User: What surface does this nanobody cover on its target, an RNA polymerase sigma factor 70 region 4 type 2 domain-containing protein from Sphingomonadaceae?

Target sequence: MTPAERIMMRHFLEERGRLYAVIAEKAGVSYALVRTFGRKLQNARLAHISVIPFDGCRLFLNARGVRVKRAVEILDRIERNRAQGPSLSQR

Starting nanobody: QVQLQESGGGLVQAGGSLRLSCAVSGIIFRLYFLYWYRQAPGKQRELVAIIIDENNQKYADSAKGRFTISRDNTKNTVYLQMDNLKPEDTAVYYCNAHYPPRDYWGQGTQVTVSS

Expert: It covers strands bearing the target's His48, Ser50, Ile52, Asp55, Arg58 and Phe60, along with loops that contribute Glu15, Arg16, Pro53 and Phe54. Numbering is sequential along each chain and follows no antibody scheme. All structures and outcomes here are computed, and none has been checked by experiment.

User: The binder's Pro100, in CDR3, rests against the target's His48, Ser50 and Phe60. What does P100F do?

Expert: It is expected to reduce affinity sharply, and no reliable pose emerges. A phenyl ring may be too bulky here, or the loop may need proline's rigidity.

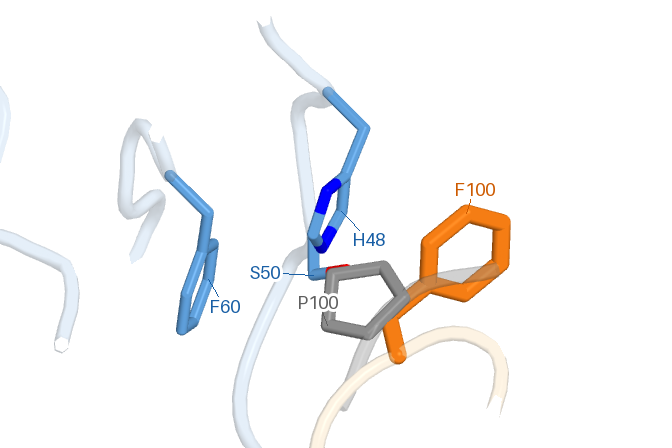
P100F beside the target's His48, Ser50 and Phe60, with the old side chain gray, the new one orange and target residues blue. Throughout, dashed lines are the polar contacts of just the one model drawn; the discussion ignores those that don't recur across predictions.

User: And P100L, at the same spot?

Expert: The predicted effect is strongly negative, again without a credible pose. Both hydrophobic replacements fare badly, suggesting that proline's compact shape or backbone constraint matters.

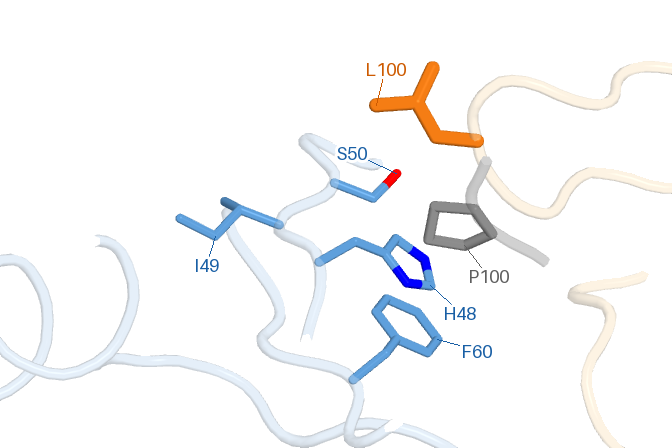
P100L with the target's His48, Ile49, Ser50 and Phe60.

User: The next round pairs R30Y with I50V. In CDR1, Arg30 makes a backbone hydrogen bond with target Arg16, while CDR2's Ile50 sits on target Pro53.

Expert: Predicted affinity is about unchanged, so neither is kept. Tyr30 retains the bond and leans on Arg16, but Val50 only grazes Pro53 and Phe54, and the binder's Leu31 loses Arg16. Gains and losses may cancel.

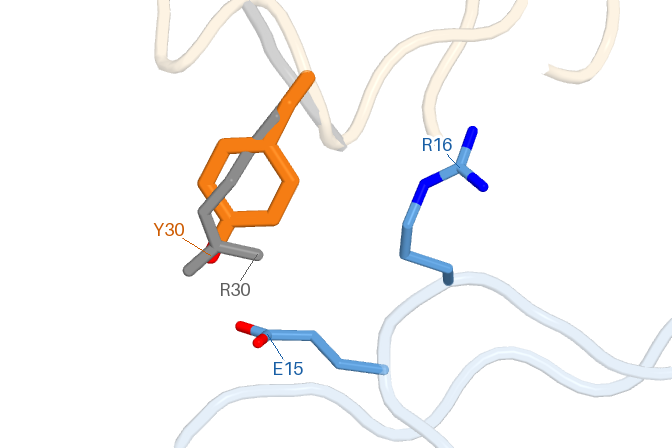
R30Y near the target's Glu15 and Arg16.

User: What about L31E with F33W? In CDR1, Leu31 lies against the target's Glu15 and Arg16, and Phe33 against its Ile52, Arg58 and Phe60.

Expert: The pair is expected to reduce affinity greatly and yields no dependable pose. Glutamate could repel Glu15 and tryptophan could crowd its site, but their effects can't be separated.

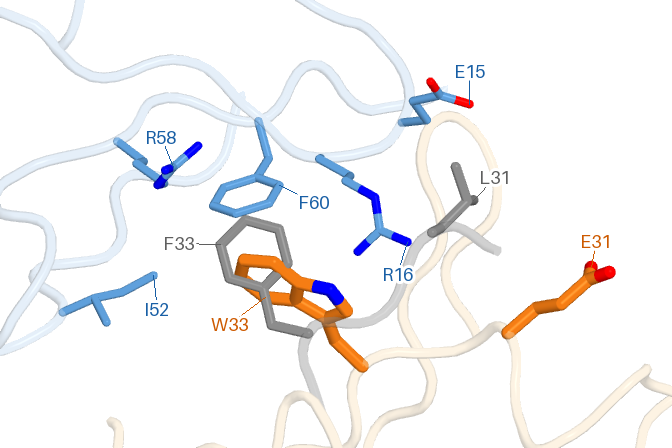
L31E and F33W among the target's Glu15, Arg16, Ile52, Arg58 and Phe60.

User: The binder's own Ile52, in CDR2, touches target Asp55 and Arg58 and has a backbone hydrogen bond with Arg16. How does I52L fare?

Expert: The predicted effect is neutral, and it isn't adopted. Leucine keeps the bond and the Asp55 contact while letting go of Arg58, so that contact seems dispensable.

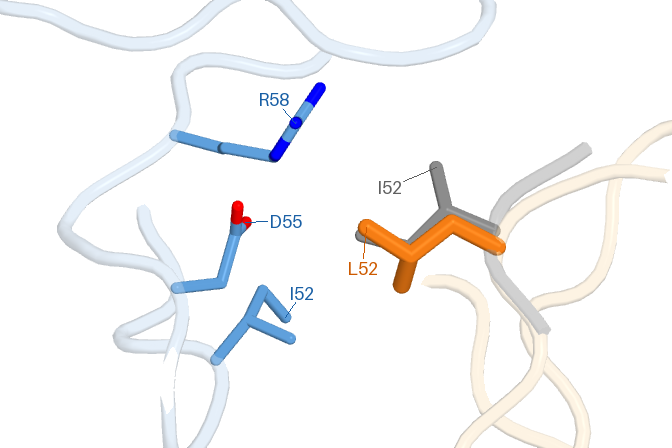
I52L near the target's Ile52, Asp55 and Arg58.

User: Now I52V at that position, with Y99F. CDR3's Tyr99 packs against target Glu15 and Phe60 and hydrogen-bonds to the backbone of Glu15 and Leu61.

Expert: Together they are expected to reduce affinity. Phe99 touches Glu15, Arg16 and Phe60 but lacks the hydrogen bonds. Val52 keeps only its backbone bond, and the binder's Leu31 slips off Glu15 and Arg16. The missing hydroxyl is a plausible cause, though valine may contribute.

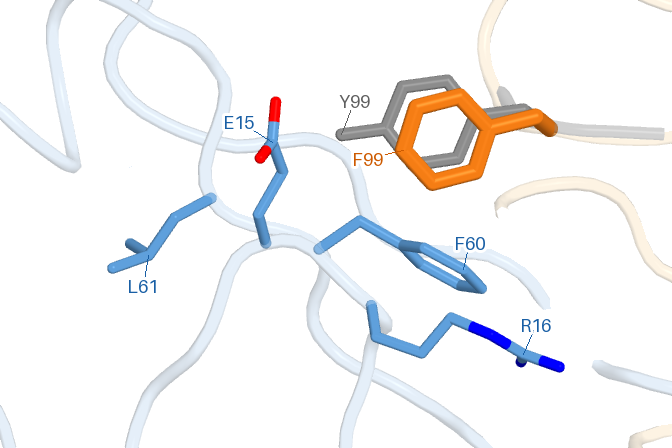
Y99F with the target's Glu15, Arg16, Phe60 and Leu61.

User: What if F33W comes with I50Q? Phe33 meets the target's Ile52, Arg58 and Phe60, and Ile50 meets its Pro53.

Expert: The predicted effect is heavily negative, with no trustworthy pose. Tryptophan becomes a suspect, having appeared in both poor pairs, but polar glutamine may also be a bad match for Pro53.

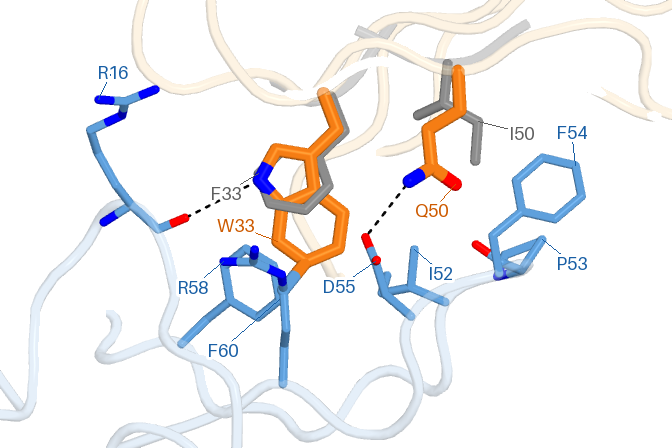
F33W and I50Q with the target's Ile52, Pro53, Phe54, Arg58 and Phe60.

User: CDR1's Tyr35 rests on target Pro53, and CDR2's Lys58 on target Phe54. What happens with Y35V and K58I?

Expert: They are expected to reduce affinity substantially, and the model can't place the binder with confidence. Valine may fall short of Pro53, while isoleucine removes a positive charge near target Asp55. Either could be responsible.

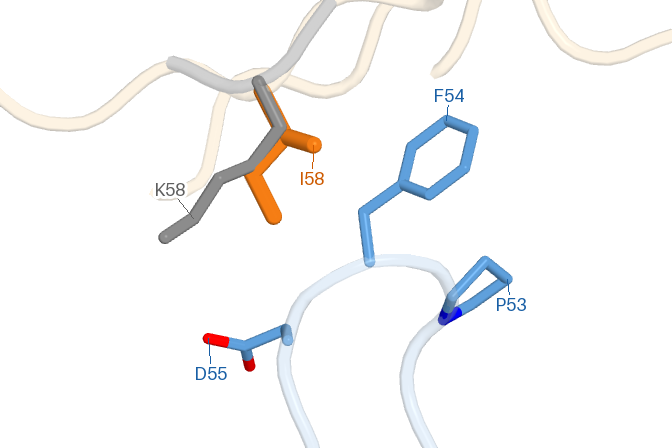
K58I overlaid on the earlier pose, near the target's Pro53, Phe54 and Asp55.

User: And K58Y alone, replacing the lysine that lies on target Phe54?

Expert: Here the predicted effect is very negative, with no convincing pose. Although tyrosine could in principle stack on Phe54, the site may prefer a flexible, positive side chain beside Asp55.

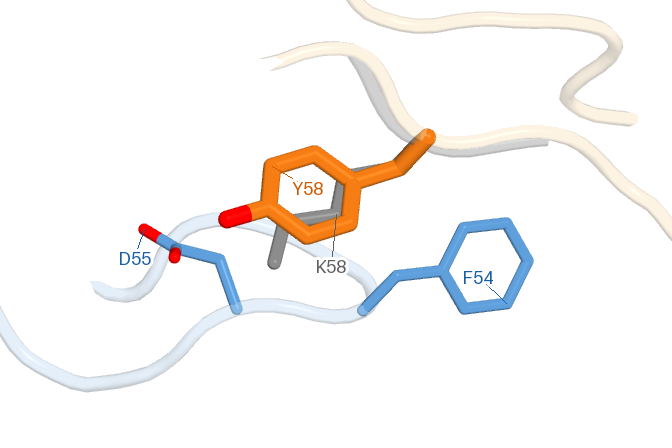
K58Y overlaid on the earlier pose, near the target's Phe54 and Asp55.

User: Next are Y32H and Y59F. CDR1's Tyr32 just brushes target Arg16, and CDR2's Tyr59 brushes target Phe54.

Expert: This pair is expected to enhance affinity, and both mutations enter the working design. His32 has no steady target contact and Phe59 remains marginal, but the binder's Lys58 gains a salt bridge with target Asp55. The benefit may be indirect, and neither mutation can be credited alone.

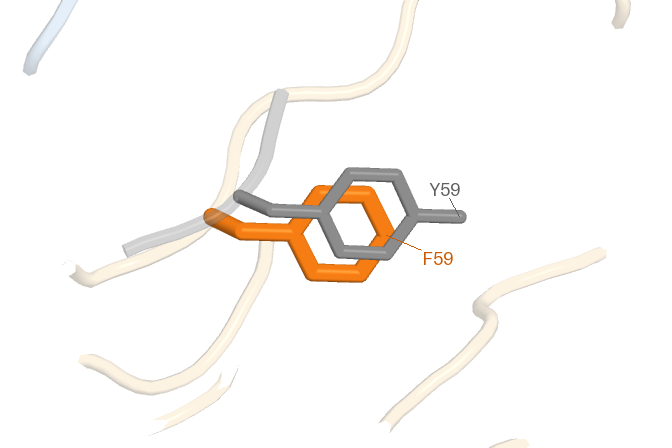
Y59F, with no target residue near enough to be drawn.

User: What does I52H do to the working design? The binder's Ile52 still bonds with target Arg16 and touches Asp55 and Arg58.

Expert: Expected affinity stays about level, so isoleucine remains. Histidine only skims those residues, and the binder's Leu31, Ile50 and Lys58 lose packing against Arg16, Pro53 and Asp55, respectively. A new salt bridge from its Arg30 to target Glu15 may compensate.

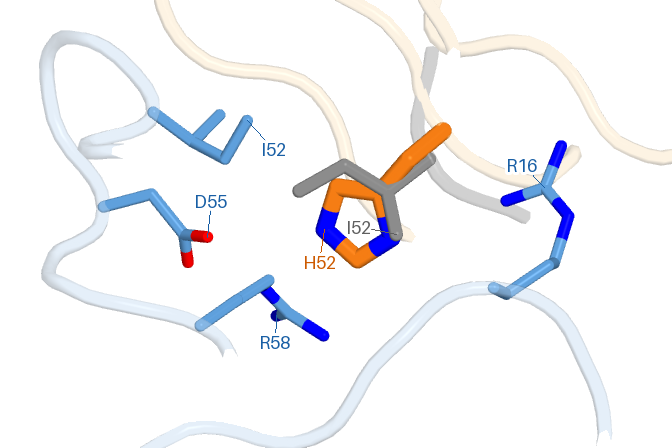
I52H with the target's Arg16, Ile52, Asp55 and Arg58.

User: How about F33S, where the binder's ring meets the target's Ile52, Arg58 and Phe60?

Expert: It is expected to reduce affinity severely, and no reliable pose is found. Serine probably leaves a gap where the ring was.

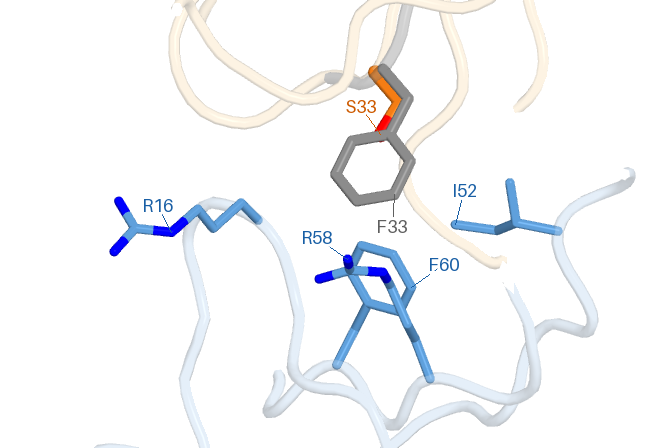
F33S with the target's Arg16, Ile52, Arg58 and Phe60.

User: And F33Y, against those same target residues?

Expert: The predicted effect is positive, and it joins the working design. Tyr33 preserves the ring's contacts, adds packing on target Arg16, and hydrogen-bonds to Arg58 and the Arg16 backbone. The hydroxyl probably reaches polar partners without disturbing the ring's fit.

Nearby, the binder's Arg30 forms a salt bridge with Glu15, Leu31 gains a backbone bond with Arg16, and Tyr99 leaves Glu15 to bond with the Arg16 backbone. The salt bridge from binder Lys58 to Asp55 is lost, so it appears inessential.

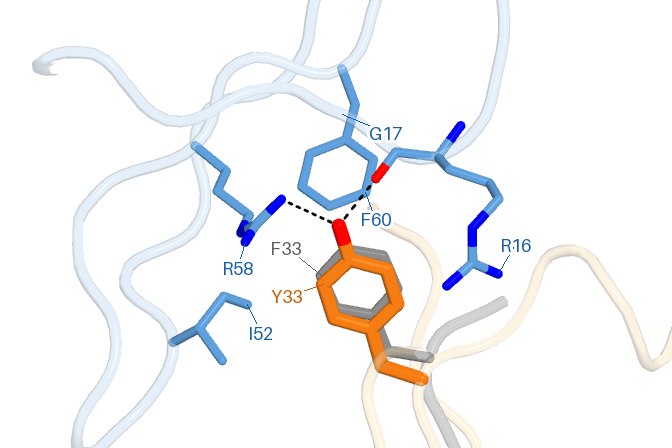
F33Y with the target's Arg16, Gly17, Ile52, Arg58 and Phe60.

User: What about R30L with Y33N? Arg30 engages target Glu15 and Arg16, while Tyr33 bonds with Arg16 and Arg58 and packs against the target's Ile52 and Phe60.

Expert: The predicted effect is strongly negative, leaving no credible pose. Leucine can't form the salt bridge and asparagine has no aromatic ring, so both may cost something.

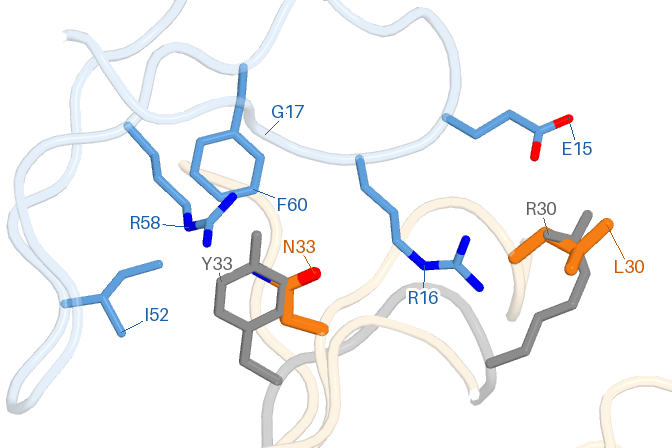
R30L and Y33N with the target's Glu15, Arg16, Ile52, Arg58 and Phe60.

User: The binder's His32 and its CDR2 residue Asp53 make at most glancing contact with target Arg16. What do H32F and D53E do?

Expert: Little change in affinity is expected, and the working design stands. The new side chains hardly reach Arg16 either, which probably explains the tolerance.

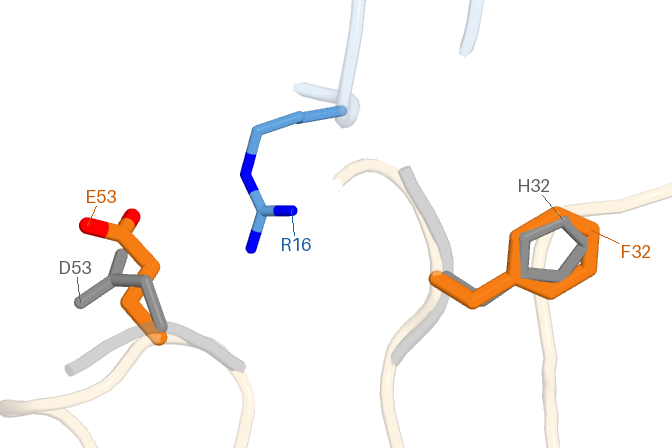
H32F and D53E near the target's Arg16.

User: What about R30N? Arg30 has its salt bridge to target Glu15 and its backbone bond with Arg16.

Expert: It is expected to reduce affinity. Asn30 keeps the backbone bond but loses the salt bridge. The binder's Leu31, Tyr33 and Tyr99 give up their backbone-mediated bonds with Arg16, as Tyr33 turns to target Gly17 and Tyr99 to Glu15. Arginine may stabilize the arrangement that came with Tyr33, which would explain why R30Y was tolerated before that arrangement existed.

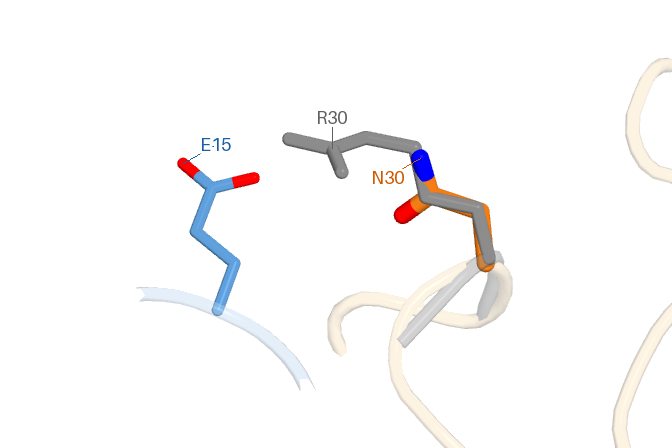
R30N beside the target's Glu15.

User: And L31D? Leu31 packs against target Glu15 and Arg16 and has a backbone bond with Arg16.

Expert: The predicted effect is markedly negative. Asp31 loses those contacts and puts a negative charge near Glu15, while the binder's Tyr33 and Tyr99 lose their bonds to the Arg16 backbone. Repulsion and lost packing are the likely causes, consistent with the pair containing L31E.

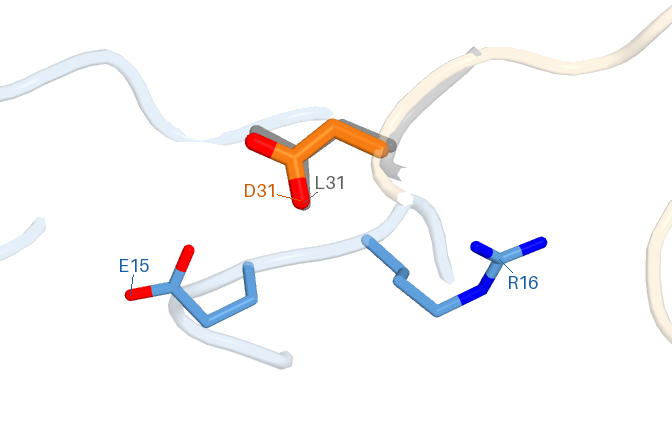
L31D beside the target's Glu15 and Arg16.

User: Which design comes out best overall?

Expert: The one carrying Y32H, F33Y and Y59F. Its predicted binding is far better than the starting nanobody's, though confidence in the modelled interface is only moderate.

Final sequence: QVQLQESGGGLVQAGGSLRLSCAVSGIIFRLHYLYWYRQAPGKQRELVAIIIDENNQKFADSAKGRFTISRDNTKNTVYLQMDNLKPEDTAVYYCNAHYPPRDYWGQGTQVTVSS

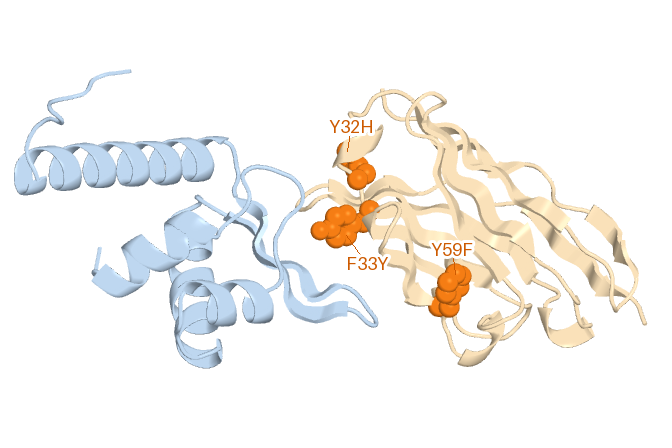
The final complex, with the target pale blue, the binder pale orange and side chains that differ from the start as orange spheres.

User: So what does this target want from a binder?

Expert: The predictions favor tyrosine at binder position 33, with its ring against the target's Ile52 and Phe60 and its hydroxyl available to Arg58 and the Arg16 backbone. Around target Glu15 and Arg16, they favor arginine at 30, leucine at 31 and probably tyrosine at 99. They also favor proline at 100, against His48, Ser50 and Phe60, and lysine at 58, beside Phe54 and Asp55.

The binder's Tyr35 and Ile50 cover target Pro53, though neither was changed alone. Position 52 accepts leucine or histidine, and the peripheral positions 32 and 53 seem permissive.

The predictions argue against an acidic residue at 31, a small one at 33, and phenylalanine or leucine at 100. Tyrosine at 58 is disfavored too, as is tryptophan at 33, although the evidence against tryptophan comes only from paired mutations.